The target was ureidoglycolate lyase from Hyphomicrobiales: MARCFIPVQPLSRDGFAPYGDVIDAGGPESFPTNGGAAHRFHRLGVADCGAEGGAALLSIFRVLHAGLPPRVKMMERHPLSSQAFMPLAGQRFVVIVAPAQCRPDPEMLRAFVTDGRQGVNYHRATWHHPLVALDGGDFLVVDRDGPGPDFNQDYEEVFLSGDVLIDMRAVEAALSTLSPTSSQEQNR

The starting design was a helical minibinder of 68 residues: MKKTEEEKKKEKAELAAKLLMEAAKYGFTDEDVAQLYDLYDTEDATADELYKLYDKLKKEREKAKKKK

This is the structural model for those sequences.
């Protein structure tokens, strides 16, 4: 049986750039606002949901059964839209992606883990696996609301061959890379 | 039965994730990890059975280390 382990790396803006945006208190454009009472981390991503009469839709995705990532049997994508997931309570999760311009065979898959302080916004048509949460709870989702009754028009899927597994052995080290040092929280 | 089926499923999944992440400490091979995934995917396998397999594999890796 052909078996493939997808390595897991820490979610980073540079590493994720081919696939989407990282939503966090970071990025290249930040500034104080409201007379200094708040700080804006600006232009982290854009909800690209307007194609063919669509609009941005706000939803809650409630994870009931978190834990071991499933075997990766399929990848999906939304050809008309971006899709954002932001944990609302610091839930850790893994995203599994492949570039929009490729067939998502196992060698094209990349996996990223976050410690829950970051969300993602998949760019239009980026291949992704359904969200793999390591902790249960709620995520804000921003994706497309199309005209008409059938959301399936903005959906493609492919099935993978072989036995494709996420290499969970790398997750603790990747999460340690994401932890801030005590000196990094103060940026004033 | 003291726990619901939902609670058992949740505990099994949480344990599996924890054990696979900890497996790095013990030099688990790809085949070791695959055995844990295969057992996890077995519908009626319990969290206790998963831990027993983990512990067996850990001991095998420690034994293999001593032969160096």
């Amino acid at each position: 049986m052909a078996r493939c382990f997808i390595p897991v790396q820490p979610l980073s803006r540079d590493g994720f750039a081919p696939y989407g945006d990282v939503i966090d208190a970071g990025g290249p454009e930040s500034f104080p606002t409201n007379g200094g009472a708040a700080h804006r981390f600006h232009r982290l991503g854009v909800a690209d949901c307007g194609a063919e009469g669509g609009a941005a839709l706000l939803s809650i995705f409630r994870v009931l059964h978190a834990g071991l990532p499933p075997r990766v049997k399929m990848m999906e994508r939304h050809p008309l839209s971006s899709q954002a997931f932001m944990p609302l309570a610091g839930q850790r999760f893994v995203v599994i992606v492949a570039p929009a311009q490729c067939r998502p065979d196992p060698e094209m898959l990349r996996a990223f883990v976050t410690d829950g302080r970051q969300g993602v916004n998949y760019h239009r048509a980026t291949w992704h696996h359904p969200l793999v949460a390591l902790d249960g709870g709620d995520f804000l989702v921003v994706d497309r609301d199309g005209p008409g009754p059938d959301f399936n028009q903005d959906y493609e899927e492919v099935f993978l061959s072989g036995d494709v597994l996420i290499d969970m052995r790398a997750v603790e080290a990747a999460l340690s890379t994401l932890s801030p040092t005590s000196s990094q929280e103060q940026n004033r | 039965m003291k726990k619901t089926e939902e609670e058992k499923k949740k505990e099994k999944a949480e344990l599996a994730a924890k054990l696979l992440m900890e497996a790095a400490k013990y030099g688990f091979t790809d085949e070791d990890v695959a055995q844990l995934y295969d057992l996890y995917d077995t519908e009626d396998a319990t969290a206790d059975e998963l831990y027993k397999l983990y512990d067996k594999l850990k001991k095998e890796r420690e034994k293999a280390k001593k032969k160096k």

The site combined a target loop spanning H65 to R71, strand residues R3, F5, L165 and I166, and a helix bearing M168, R169, V171 and E172. The binder's first helix lay along the loop and the helix, while its second reached the strands and formed salt bridges with target R3, R71 and R169. All structures and binding effects described here were computed, and none was measured. Each mutant was compared with the template, meaning the best design up to that point.

For A13E/E31R, the predicted binding verdict was strongly unfavorable. Binder A13, in the first helix, had shared a backbone hydrogen bond with target L68, whereas binder E31, in the second, had no lasting contact. The mutant could not be placed reliably on the target. Glutamate may have crowded the close backbone approach, but the two replacements were not separated.

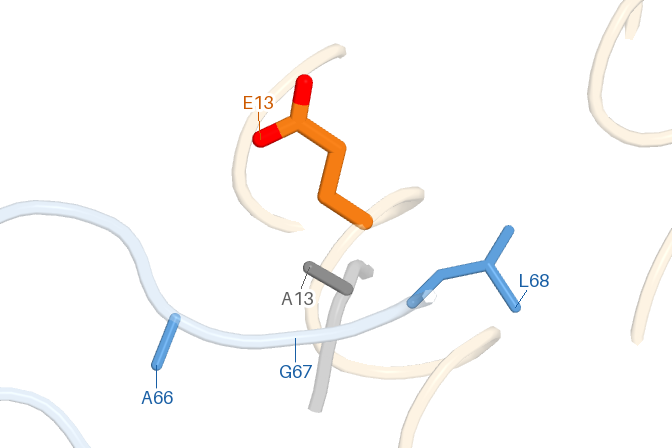
Close-up of A13E beside target A66, G67 and L68, with the old side chain in gray, the new one in orange and target residues in blue. In every panel, a dashed line is a polar contact in that particular model; the text follows the consensus of the predictions, so the two can differ.

In short, A13G/L20K was expected to bind far worse. Binder L20, also in the first helix, had rested against target L68 and M168, and the mutant had no dependable binding geometry. A charge on this nonpolar patch or a helix loosened by glycine could each have been responsible.

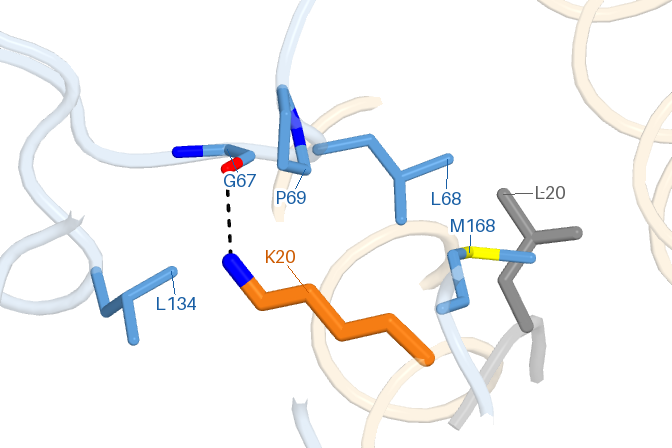
Close-up of L20K with target L68, L134 and M168.

In the L20G mutant, predicted recognition of the target was poorer than in the template. Glycine gave up the packing on target L68 and only grazed M168 and R169. A new backbone hydrogen bond from binder T29 to target R169 apparently did not make up for the missing hydrophobic side chain.

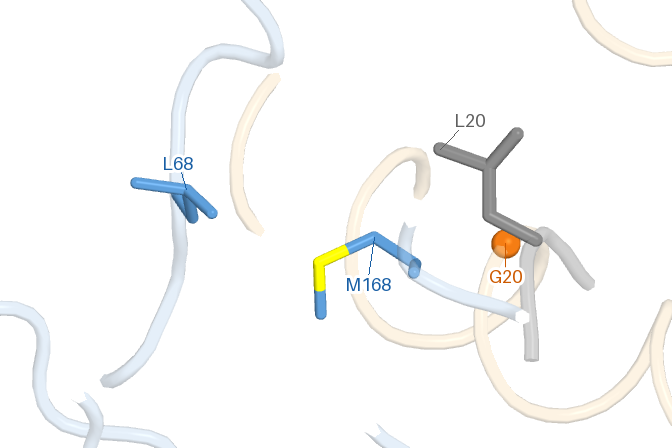
Close-up of L20G with target L68 and M168.

The computed verdict on L20I/M21W was heavily unfavorable. These first-helix neighbors had together covered target L68, M168, V171 and E172, and no convincing complex emerged once they were replaced. Both new residues were hydrophobic, which suggested a problem of shape, whether from the branching of isoleucine or the bulk of tryptophan.

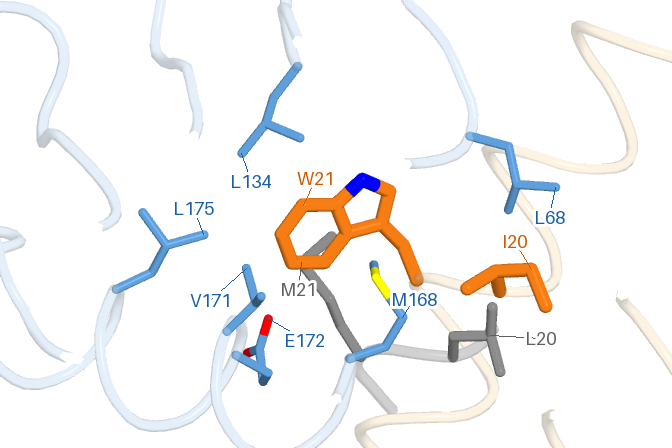
Close-up of L20I/M21W with target L68, M168, V171 and E172.

For A13V/A34Q, the prediction came down to much weaker binding. Binder A13 had lain close to the backbone of target L68, and binder A34, in the second helix, against target R3. Either larger side chain might have pushed the surfaces apart, but the mutant's position was too uncertain to show this.

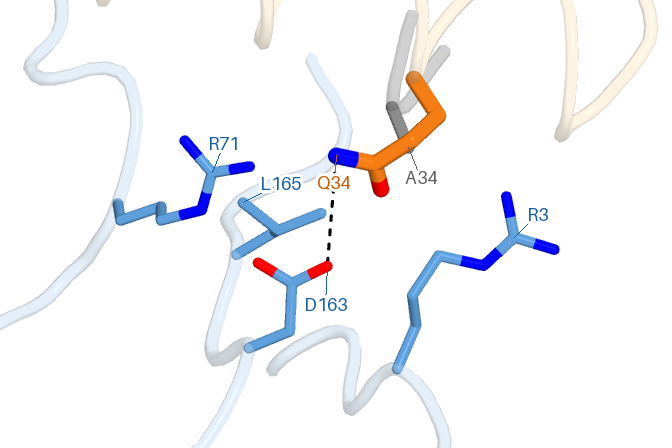
Close-up of A34Q with target R3, R71, D163 and L165.

With D38T, modelled recognition fell below that of the template. Binder D38, in the second helix, had formed salt bridges with target R3 and R71, while also lying near the like-charged D163. Threonine merely brushed R71. The attraction to the arginines therefore seemed to outweigh any repulsion from the target aspartate.

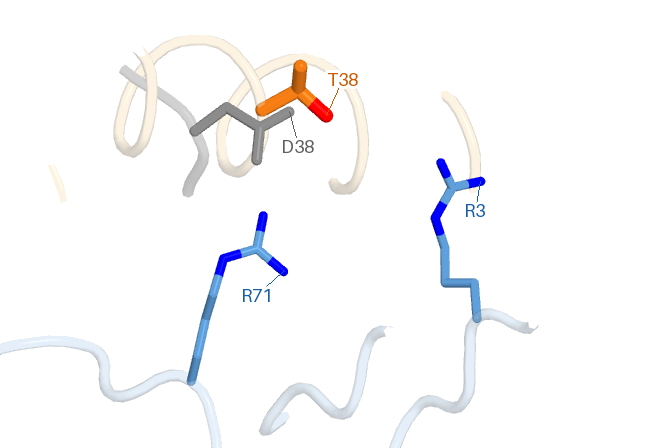
Close-up of D38T with target R3 and R71.

M21N received an unfavorable binding prediction. Methionine had packed against M168, V171 and E172 on the target helix, whereas asparagine made only glancing contact with these residues and R169. A short polar side chain was probably a poor cover for this largely nonpolar surface.

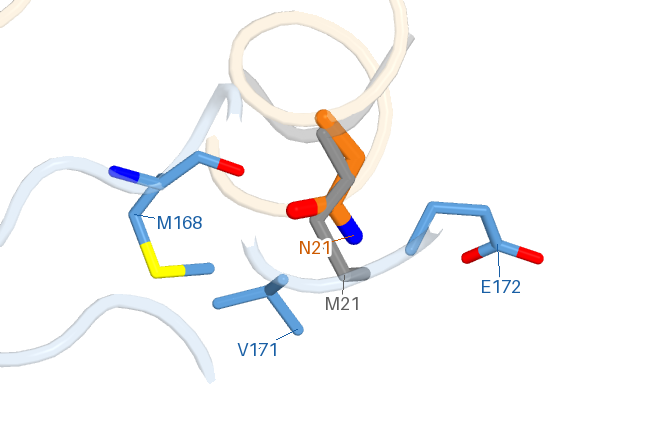
Close-up of M21N with target M168, V171 and E172.

Put briefly, A17V was predicted to bind better. Alanine at this first-helix position had scarcely reached target G67 and L68, and valine packed against both, plausibly filling a small gap beside the loop. Binder D38 also no longer lay close to target D163. A17V was carried forward into the template.

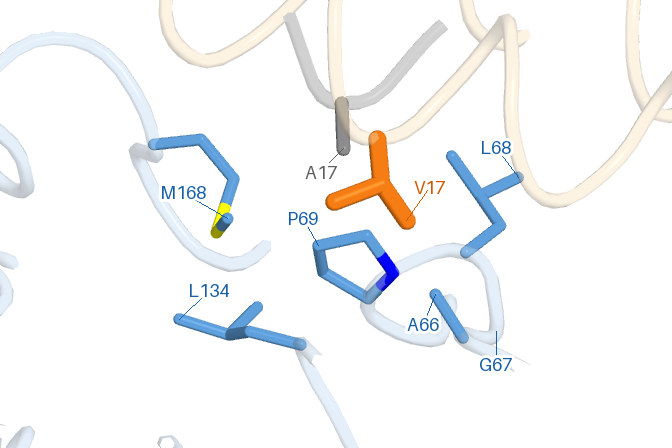
Close-up of A17V with target A66, G67, L68 and L134.

In the M21R mutant, computed recognition was far poorer than in the new template. Arginine kept the contact with target M168, lost the packing on V171 and E172, and brought its positive charge close to target R92. Repulsion probably compounded the loss of nonpolar contact.

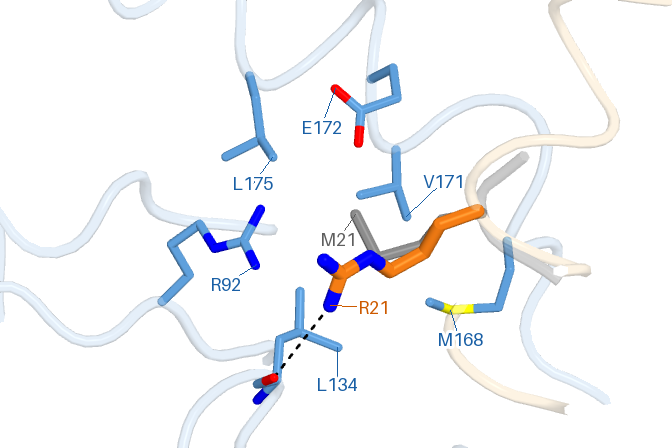
Close-up of M21R with target R92, M168, V171 and E172.

For Y37E, the modelled verdict was sharply unfavorable. Binder Y37, in the second helix, had packed on target L68 and L165 and hydrogen-bonded to the backbone of I166. Glutamate retained only the L165 contact, and binder M21 lost its packing on target V171. Binder Y40 and D41 gained contact with target P70, and Y40 a hydrogen bond to the L68 backbone, but these seemed unable to substitute for the ring and hydroxyl of Y37.

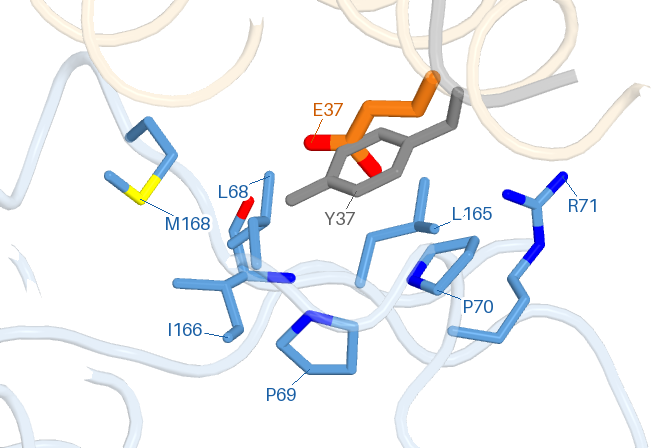
Close-up of Y37E with target L68, P70, L165 and I166.

A23V amounted to no appreciable change in predicted binding. Valine at this first-helix position packed on target R169, which alanine had hardly reached, but the hydrogen bond from binder Y37 to the target I166 backbone disappeared. The gain and loss may have cancelled, and the template was unchanged.

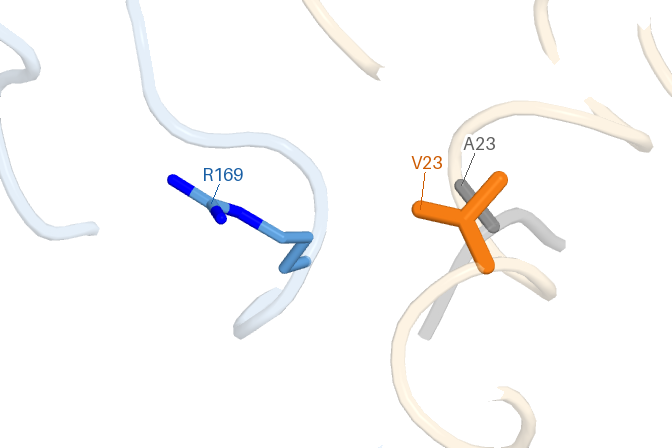
Close-up of A23V with target R169.

The K10E/M21F mutant was expected to recognize the target less well than the template. Binder K10, in the first helix, had leaned on target H65, whereas glutamate found no stable partner. Phenylalanine preserved the contacts of methionine and added target L175. The lost H65 contact or an awkward fit of the ring could have explained the decline.

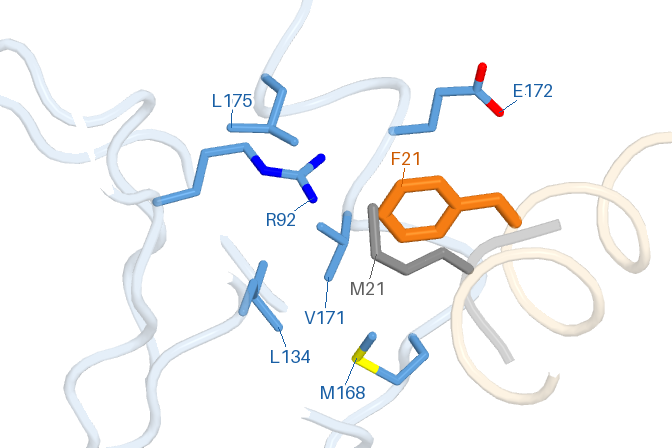
Close-up of M21F with target M168, V171, E172 and L175.

On M21I/Y51Q, the predicted verdict was favorable. Isoleucine packed on target M168 and V171 but no longer on E172, while binder position 51, in the third helix, had no persistent target contact before or after. A compact hydrophobic residue may have suited position 21, although the contacts did not explain the gain and neither replacement was tested alone. Both joined A17V in the template.

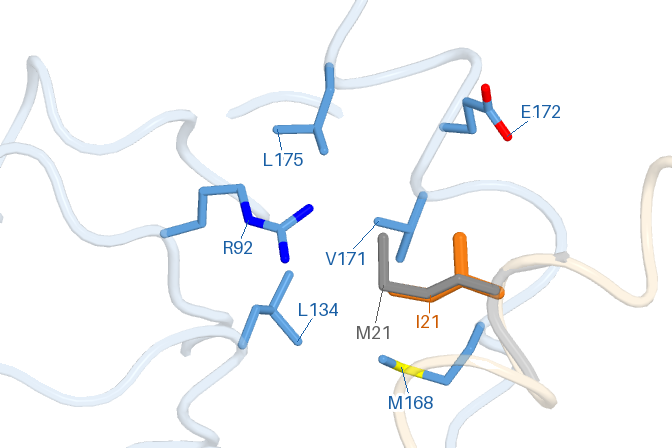
Close-up of M21I with target M168, V171 and E172.

For L20Y/Y40K, the outlook was much worse predicted binding. Binder L20 had packed on target L68 and M168, and binder Y40, in the second helix, on L68 and P70, with a hydrogen bond to the L68 backbone. The mutant yielded no reliable arrangement on the target. Both replacements altered the surroundings of target L68, one adding bulk and the other charge, so neither could be singled out.

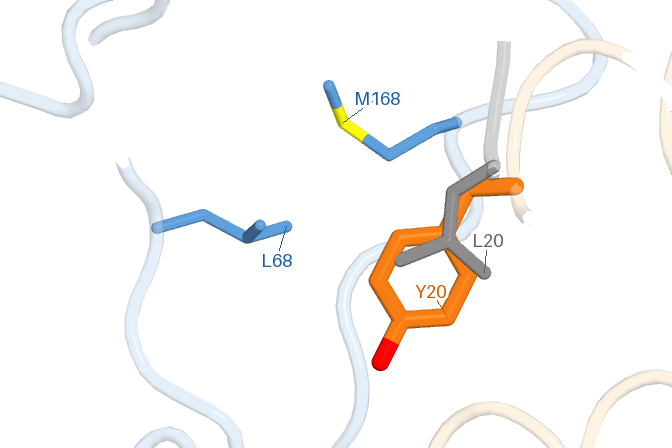
Close-up of L20Y, laid onto the earlier design's pose, with target L68 and M168.

With K10L/Y37W, predicted recognition dropped far below that of the template. Leucine kept the contact of lysine with target H65. Tryptophan packed on target P69, P70 and L165 but lost tyrosine's contact with L68 and its hydrogen bond to the I166 backbone. Binder L20 and Y40 also ceased to pack on target L68, although binder D38 gained a salt bridge with target R3. The larger ring may have disturbed the fit around L68, but a contribution from K10L could not be excluded.

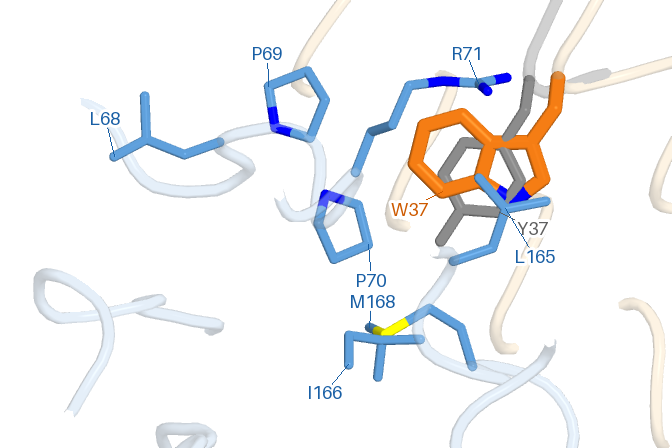
Close-up of Y37W with target L68, P69, P70, L165 and I166.

The computed verdict on Y40Q was neutral. Glutamine preserved the hydrogen bond to the target L68 backbone and the packing on P70, giving up only the packing on L68. The aromatic ring thus appeared dispensable when those other contacts survived. The replacement was not carried forward.

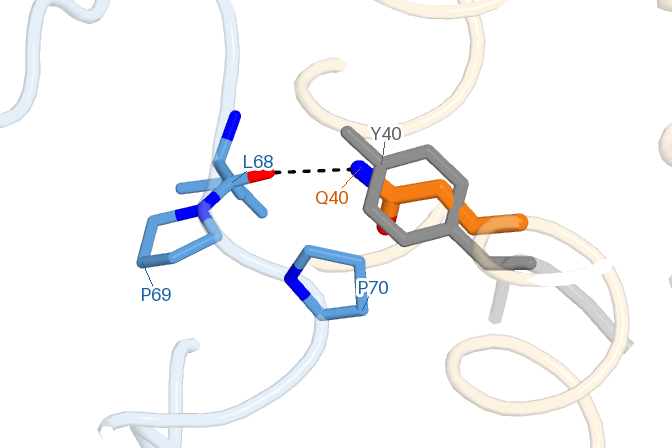
Close-up of Y40Q with target L68, P69 and P70.

The best design overall was A17V/M21I/Y51Q, which had a confidently modelled interface and was predicted to bind far better than the starting design: MKKTEEEKKKEKAELAVKLLIEAAKYGFTDEDVAQLYDLYDTEDATADELQKLYDKLKKEREKAKKKK

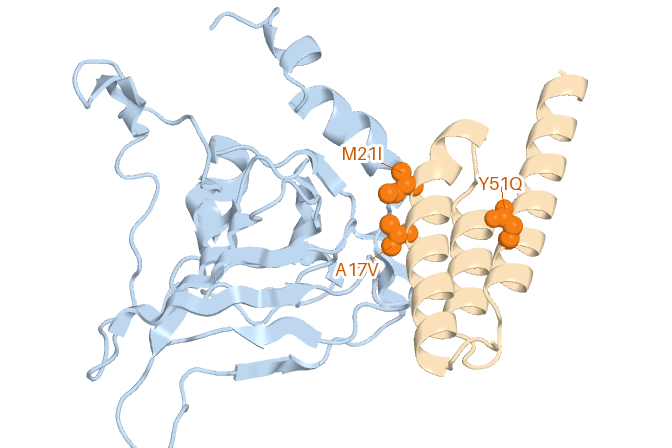
The whole final complex, with the target in pale blue, the binder in pale orange and the side chains that differ from the start as orange spheres.

Taken together, the predictions favored closely fitted nonpolar side chains on the binder's first helix: valine at 17 against target A66, G67, L68 and L134, leucine at 20 against L68 and M168, and isoleucine at 21 against M168 and V171, the last supported only in combination with Y51Q. On the second helix they favored tyrosine at 37, which joined packing to a hydrogen bond with the target I166 backbone, and aspartate at 38 facing target R71. Position 40 accepted tyrosine or glutamine, both hydrogen-bonded to the target L68 backbone. The salt bridges from binder D30 to target R169 and from binder D41 to target R71 persisted but were never tested.

The predictions argued against glycine at binder position 20, a short polar or positive residue at 21, glutamate at 37 and removal of the charge at 38. Less certainly, because the evidence came from paired replacements, they also discouraged changing A13, enlarging A34, placing lysine at 40, exchanging L20 for isoleucine, lysine or tyrosine, and introducing bulkier rings at 21 or 37.